# Substitutions in a minibinder against a mycobacterial hemerythrin-like protein

The target is a hemerythrin-like domain-containing protein from Mycobacteriaceae, and the binder is a helical miniprotein of 93 residues.

Target sequence: MTSMTVSAELTREHREIDHAILAFSEKLDGGSMQGELLTDTLEALRRHIYLEEVILFPPLREAGIVMPIFVMMREHGELWHTMAALEKLLADGNDFQRLRDTCTQLLDQLHQHNSKEEPVIYPNADTGLPPQTSAELTRFIETGHTPQGWMCQQANA

Starting binder sequence: SLTPAERRAQQDFARRGAEHARRVAGELERKTEGGEKYTKADEALLILMVDSYEDLKAILAEHPKHAGVIRRLEAANPIVMRLYRAWLREKAQ

Backbone model:
């Protein structure tokens, strides 16, 4: 029994990341910096971006979904920049206000990004992928790891 | 300056992007003319097409060597922008 489609699994990852960032921000407002939670969440977001850019997007782009994916790739670069800022702020550990503000920025960026990606890109994951690619995606979601040192395509843009 | 391979890749991107933009414009325009409501996916797609055009305009402003990309997308852009502006007016009511 397949309990979830690829699109539903990817959407669930979005919600998990959203909730984890919100939880970090709420603890921060209470005076607690949960650094491991943020570090784990940013790694999960990087991993999510990896599976999209390496596994999901290429066959969809080949199938003709060109300009939406172009926008998604550029927005991944913006997310990457904000994540790097959060990592630096966390390593410094002394500016709770900027950590909180940057978390708010990341959440807003994710909302704008995900609200387009989920209705436009993700349905094609259920209907437009070769079966081997669908299986690869499912395996990656469950057990995949981002290669060490990987950066998204637009990270330096 | 671009290598020959890079130039070919950008020209291919522009061609395929313009083709996609024309398909999207035609599909959404047909729905509008037929009185069919846009789904949430239609609305997000319209926004994404507008976003893509604005991103490419910003890139061209910094890198004029990409003018061919913009020219191809401009052929579909007036239709997409007209549909977008009409959609905004409808939402405002």

Nothing here has been assayed: the structures, and all effects on binding, are a model's predictions.

The starting design lays two helices across a largely nonpolar patch of the target. From binder helix 1, F13 rests on the target's V66, M67 and F70, while R16, H20 and R23 hydrogen-bond to the target backbone at R61, V66 and G64, respectively. From helix 2, L48 lies against the target's P68, V71, K116 and V120, and L56 and I59 meet its F70. The binder's D51 and D55 form salt bridges with the target's K116 and R74.

Each step makes substitutions in the binder and is compared with the baseline, the best design up to that point.

## Step 1: K40E/D55N

K40E/D55N is computed to be favorable and becomes the baseline. On helix 2, N55 replaces the aspartate's salt bridge to the target's R74 with a hydrogen bond and close packing, while staying against F70. Binder position 40 only grazes the target's P119 with either charge. The binder's I47 and I59 also gain contact with K116 and R74, respectively. Closer packing may outweigh the lost ion pair, but neither substitution is tested alone.

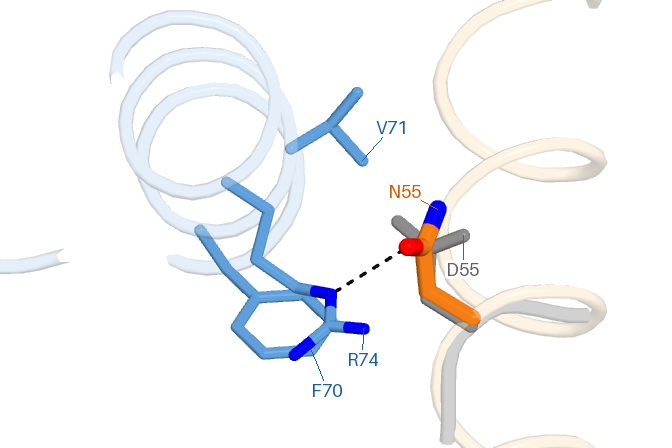
D55N beside the target's F70, V71 and R74, with the old side chain gray, the new one orange and target residues blue. Here and below, any dashes link polar atoms that lie close in one sampled model; the text counts only contacts that most of the models share.

## Step 2: H20F/L48M

With H20F/L48M the modelled interface improves, and both substitutions are kept. On helix 1, F20 lies against the target's G64, M67 and P68, where histidine met I65 and P68. M48 retains the leucine's partners and adds the target's M67, plausibly because an unbranched, flexible side chain adapts to this uneven surface. The binder's F13 also shifts, leaving M67 for R61 and I69.

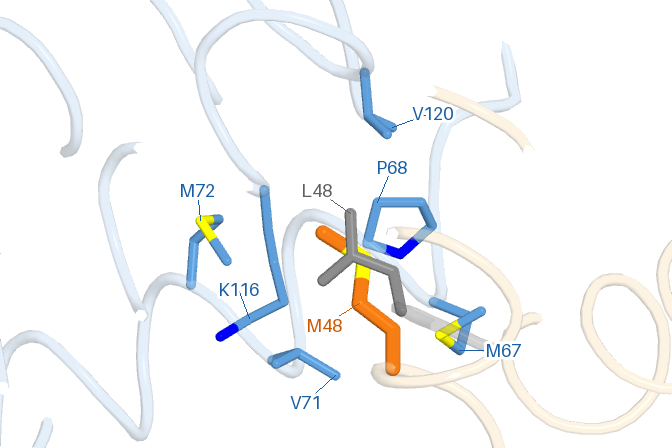
L48M among the target's M67, P68, V71, M72, K116 and V120.

## Step 3: G17A/F20Y

G17A/F20Y gives a predicted gain and is carried forward. Glycine at binder position 17 hardly reaches the target, whereas alanine's methyl group settles against V66, M67 and F70. Alanine also generally stabilizes helices relative to glycine. Y20 keeps the phenylalanine's contacts, and F13 extends to the target's M73. Filling a small gap is a reasonable explanation, although tyrosine may contribute too.

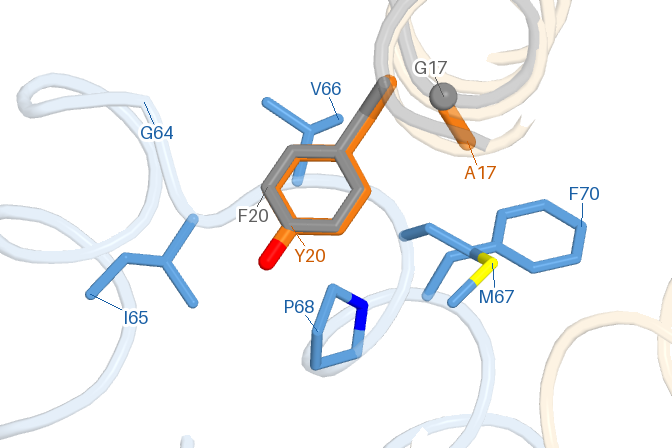
G17A and F20Y with the target's G64, I65, V66, M67, P68 and F70.

## Step 4: R16K/M49E

R16K/M49E brings a large predicted loss, so the baseline stands. The binder's K16 still touches the target's V66 but lacks arginine's hydrogen bond to the R61 backbone. Position 49 remains at the fringe of the target's M67, now carrying a charge. Placing a carboxylate near nonpolar surface could be costly, but the contacts do not settle the cause.

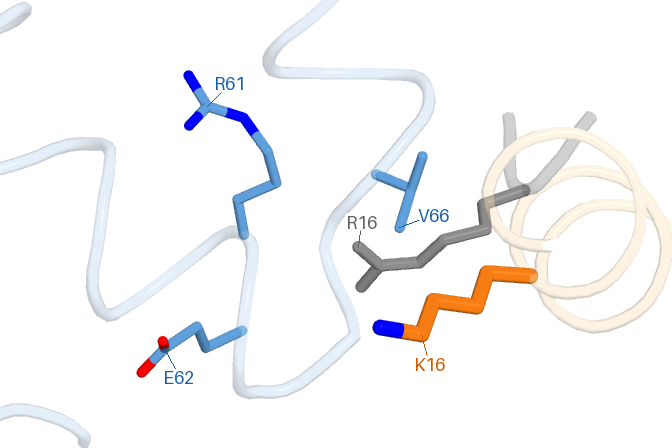
R16K near the target's R61, E62 and V66.

## Step 5: R16H/I47L

R16H/I47L leaves the modelled interface about as good as before and is not adopted. The binder's H16 keeps contact with the target's V66 without bonding to the R61 backbone, L47 draws away from K116, and N55 loses its hydrogen bond to R74. Arginine's backbone bond thus appears dispensable, which suggests that its absence alone does not explain step 4.

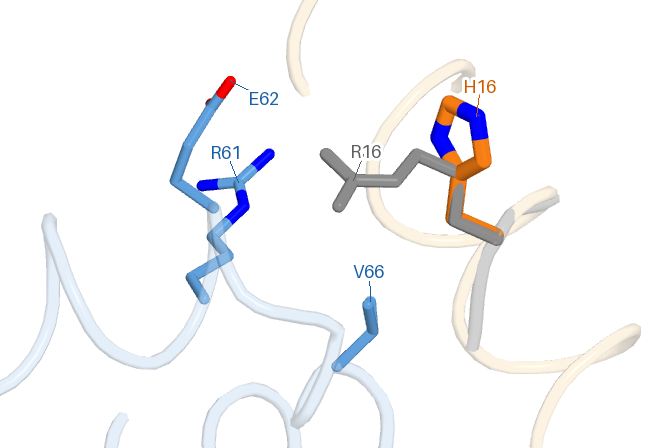
R16H alongside the target's R61, E62 and V66.

## Step 6: Y20H/M49A

Y20H/M49A is computed to be roughly neutral, and the baseline is unchanged. Back at binder position 20, histidine hydrogen-bonds to the target backbone at G64, V66 and M67 while resting on I65, M67 and P68. These bonds may compensate for the smaller ring. A49, like methionine, scarcely meets the target's M67, so bulk seems unnecessary there.

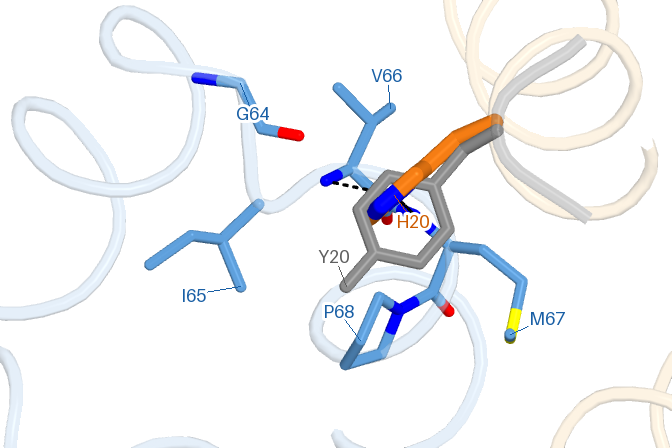
Y20H against the target's G64, I65, V66, M67 and P68.

## Step 7: L56F/I59A

L56F/I59A is computed to be unfavorable and is dropped. On helix 2, F56 adds the target's M67 to its contact with F70, but A59 is too short to keep touching the target. The binder's N55 also leaves F70. Uncovering part of that aromatic ring may cost more than the new phenylalanine supplies.

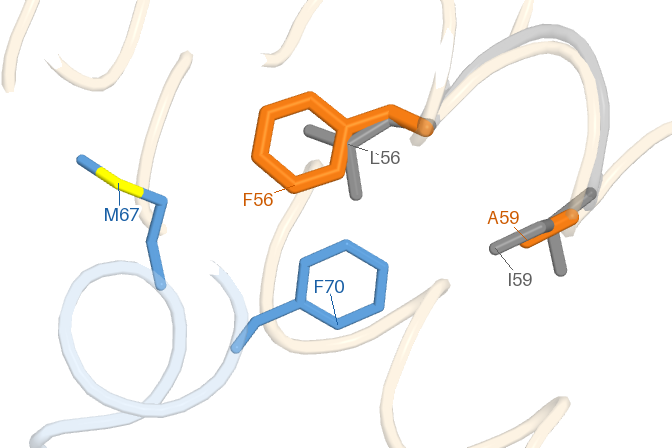
L56F and I59A with the target's M67 and F70.

## Step 8: A17S/S52T

A17S/S52T yields no clear predicted gain or loss, so the baseline stays. The binder's S17 holds on to the target's M67 and F70 but gives up V66. On helix 2, T52 presses against M67 and V71, which serine only brushed. Serine is close to alanine in size and is probably tolerated for that reason, though the two substitutions could also offset each other.

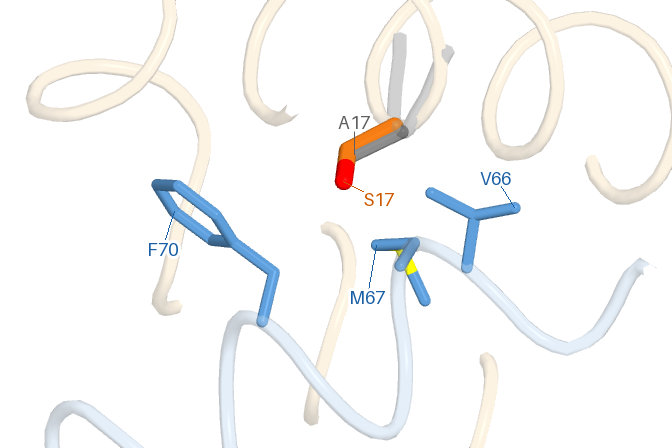
A17S next to the target's V66, M67 and F70.

## Step 9: R16M/A17F

The modelled interface deteriorates sharply with R16M/A17F, and the pair is discarded. The binder's M16 touches the target's V66 but cannot make arginine's hydrogen bond. F17 reaches the same residues as alanine, while F13, a helical turn away, loses the target's R61, I69 and M73. A large ring in a space suited to a methyl group may be pushing its neighbor out.

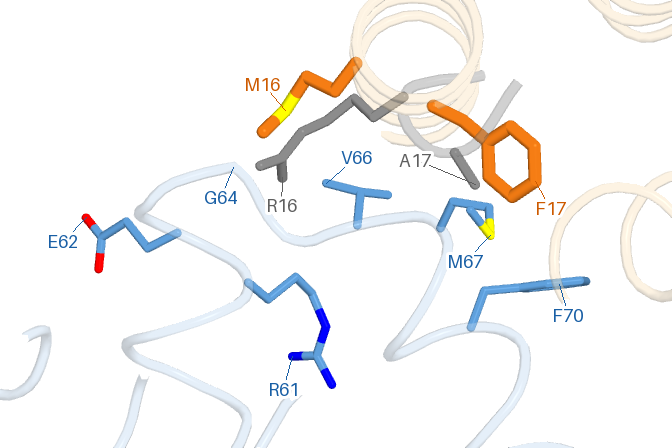
R16M and A17F with the target's R61, E62, G64, V66, M67 and F70.

## Step 10: A17M/A41G

For A17M/A41G the predicted loss is large, and neither substitution is retained. The binder's M17 finds no new partners, F13 loses the target's I69 and M73, and M48 loses M67, again suggesting crowding at position 17. Meanwhile, G41 lacks the methyl group that rested on the target's P119 and may loosen helix 2.

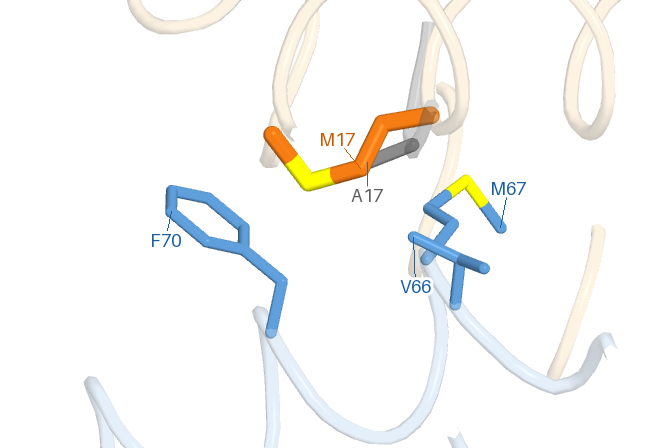
A17M beside the target's V66, M67 and F70.

## Step 11: F13S/A14P

F13S/A14P is computed to be strongly unfavorable and is set aside. The binder's phenylalanine spans the target's R61, V66, I69, F70 and M73, whereas serine merely skims V66 and F70. P14 adds no real contact, and proline, having no backbone NH, tends to disrupt a helix. Both lost nonpolar burial and a distorted helix 1 are plausible causes.

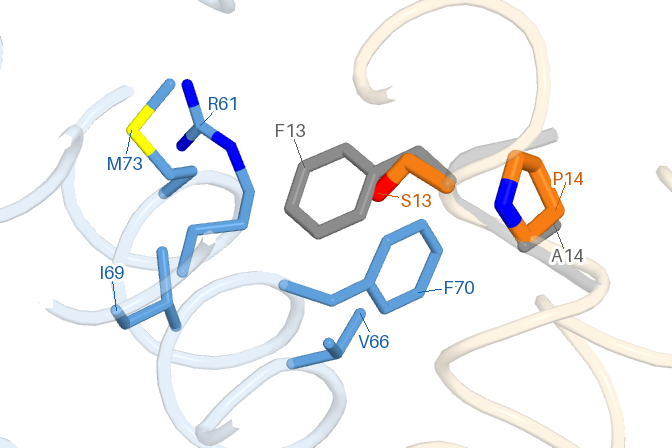
F13S and A14P with the target's R61, V66, I69, F70 and M73.

## Step 12: A41T/M48H

Under A41T/M48H the modelled interface deteriorates markedly, leaving the baseline in place. The binder's T41 largely withdraws from the target's P119, and H48 loses M67 while keeping methionine's other partners. F13 also loses R61, I69 and M73, although the binder's D51 regains its salt bridge to K116. A rigid, polar ring probably suits the mostly hydrophobic surroundings of position 48 poorly.

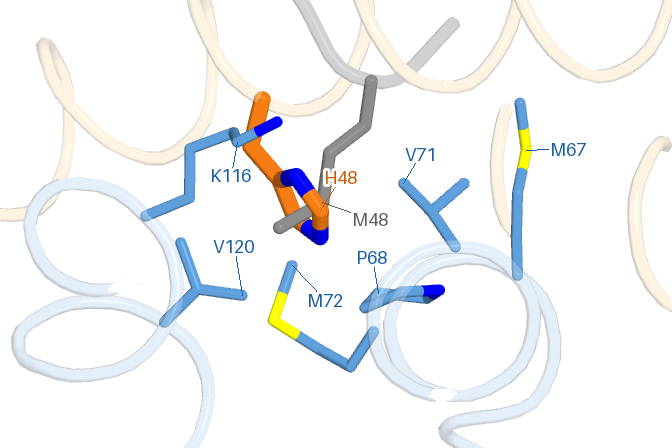
M48H among the target's M67, P68, V71, M72, K116 and V120.

## Step 13: E40T/I59E

E40T/I59E produces a large predicted loss and is not kept. The binder's T40 touches the target's P119 just as glutamate does, but E59 has no lasting contact where isoleucine lay against F70. Position 59 is therefore the likelier cause, consistent with step 7: a carboxylate is a poor replacement for hydrocarbon beside an aromatic ring.

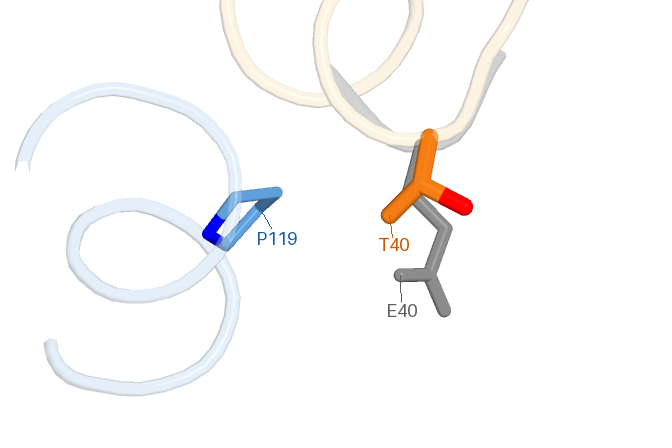
E40T near the target's P119.

## Step 14: F13W/I59D

F13W/I59D is computed to be highly unfavorable, so the baseline holds. Despite its size, the binder's W13 contacts only the target's V66 and F70, suggesting that the larger ring cannot sit where phenylalanine does. D59 trades F70 for a salt bridge with R74, and the binder's A17 also loses F70. The new ion pair apparently cannot make up for the lost packing.

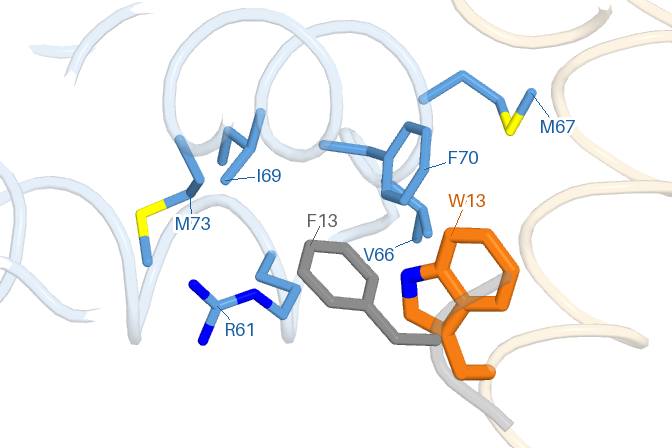
F13W with the target's R61, V66, M67, I69, F70 and M73.

## Step 15: F13L/M48Q

A large predicted loss follows F13L/M48Q, which is rejected. The binder's L13 makes only glancing contact with the target's R61 and V66, so hydrophobicity alone seems insufficient here. Q48 hydrogen-bonds to the P68 backbone but gives up M67 and V71. Nonpolar contact shrinks on both helices, and their shares of the loss cannot be separated.

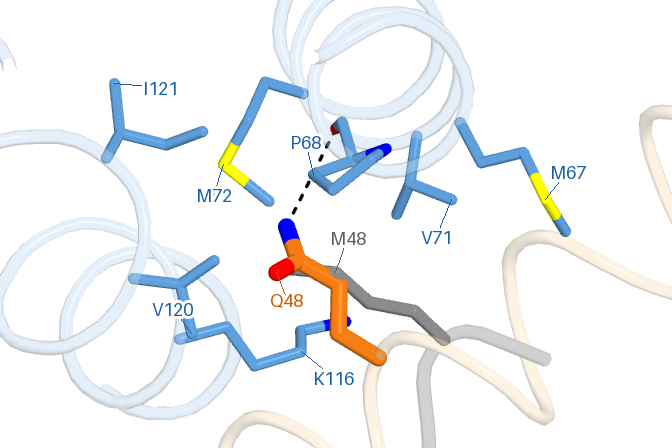
M48Q among the target's M67, P68, V71, M72, K116, V120 and I121.

## Step 16: Y20E/A41P

With Y20E/A41P the modelled interface deteriorates greatly, and the baseline remains. The binder's E20 hydrogen-bonds to the target backbone at V66 and M67 but loses the ring's contact with P68. P41 still meets the target's P119, while F13 slips from R61, I69 and M73 toward M67. Partly burying a charge, or straining helix 2 with proline, could account for the result.

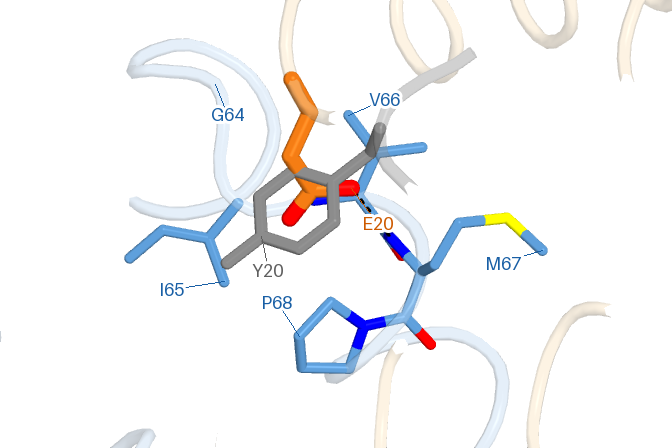
Y20E against the target's G64, I65, V66, M67 and P68.

## Step 17: F13Y/A17D

F13Y/A17D is computed to be very unfavorable and is not taken forward. Of phenylalanine's target partners, the binder's Y13 retains only R61. D17 hydrogen-bonds to the M67 backbone but loses F70. Both substitutions bring polar groups to a hydrophobic surface, where shedding their bound water probably costs more than the new bond returns.

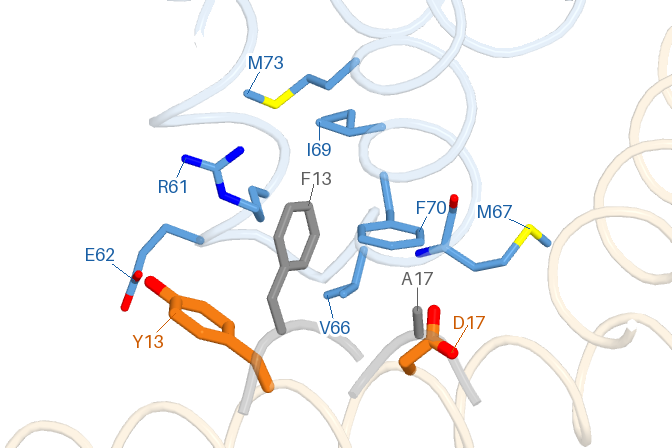
F13Y and A17D with the target's R61, E62, V66, M67, I69, F70 and M73.

## The final design

The best design is the baseline from step 3, carrying G17A/H20Y/K40E/L48M/D55N relative to the start. Its interface is modelled with confidence, and its overall predicted gain is large.

Final binder sequence: SLTPAERRAQQDFARRAAEYARRVAGELERKTEGGEKYTEADEALLIMMVDSYENLKAILAEHPKHAGVIRRLEAANPIVMRLYRAWLREKAQ

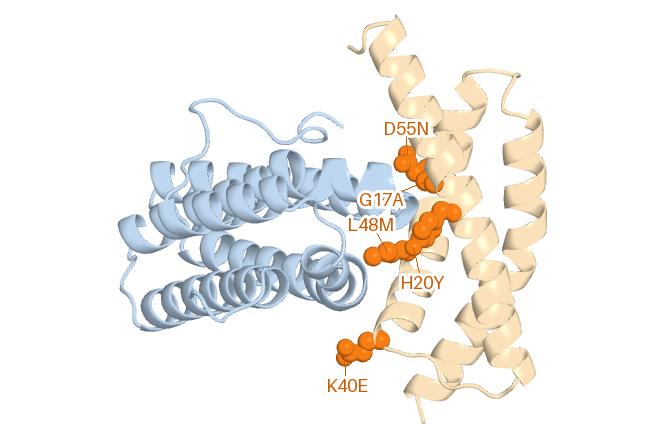
The whole final complex, with the target pale blue, the binder pale orange and side chains that differ from the start as orange spheres.

## What this target wants from a binder

The predictions favor close nonpolar packing over the target's V66, M67, P68 and F70, extending toward V120. Because substitutions came in pairs, preferences at individual positions are inferences.

On binder helix 1, they favor phenylalanine at 13, a small side chain such as alanine or serine at 17, and a ring such as tyrosine or histidine at 20. Position 16 accepts arginine or histidine. On helix 2, they favor alanine at 41 against the target's P119, flexible, nonpolar methionine at 48, asparagine at 55 beside R74, and isoleucine at 59 against F70.

The predictions argue against replacing the binder's F13, adding bulk at 17, placing polar side chains at 48, or introducing acids at 17, 20, 49 or 59. Designs that add proline or glycine to these helices also fare poorly. Above all, they disfavor giving up well-fitted hydrophobic contact to gain a hydrogen bond or salt bridge.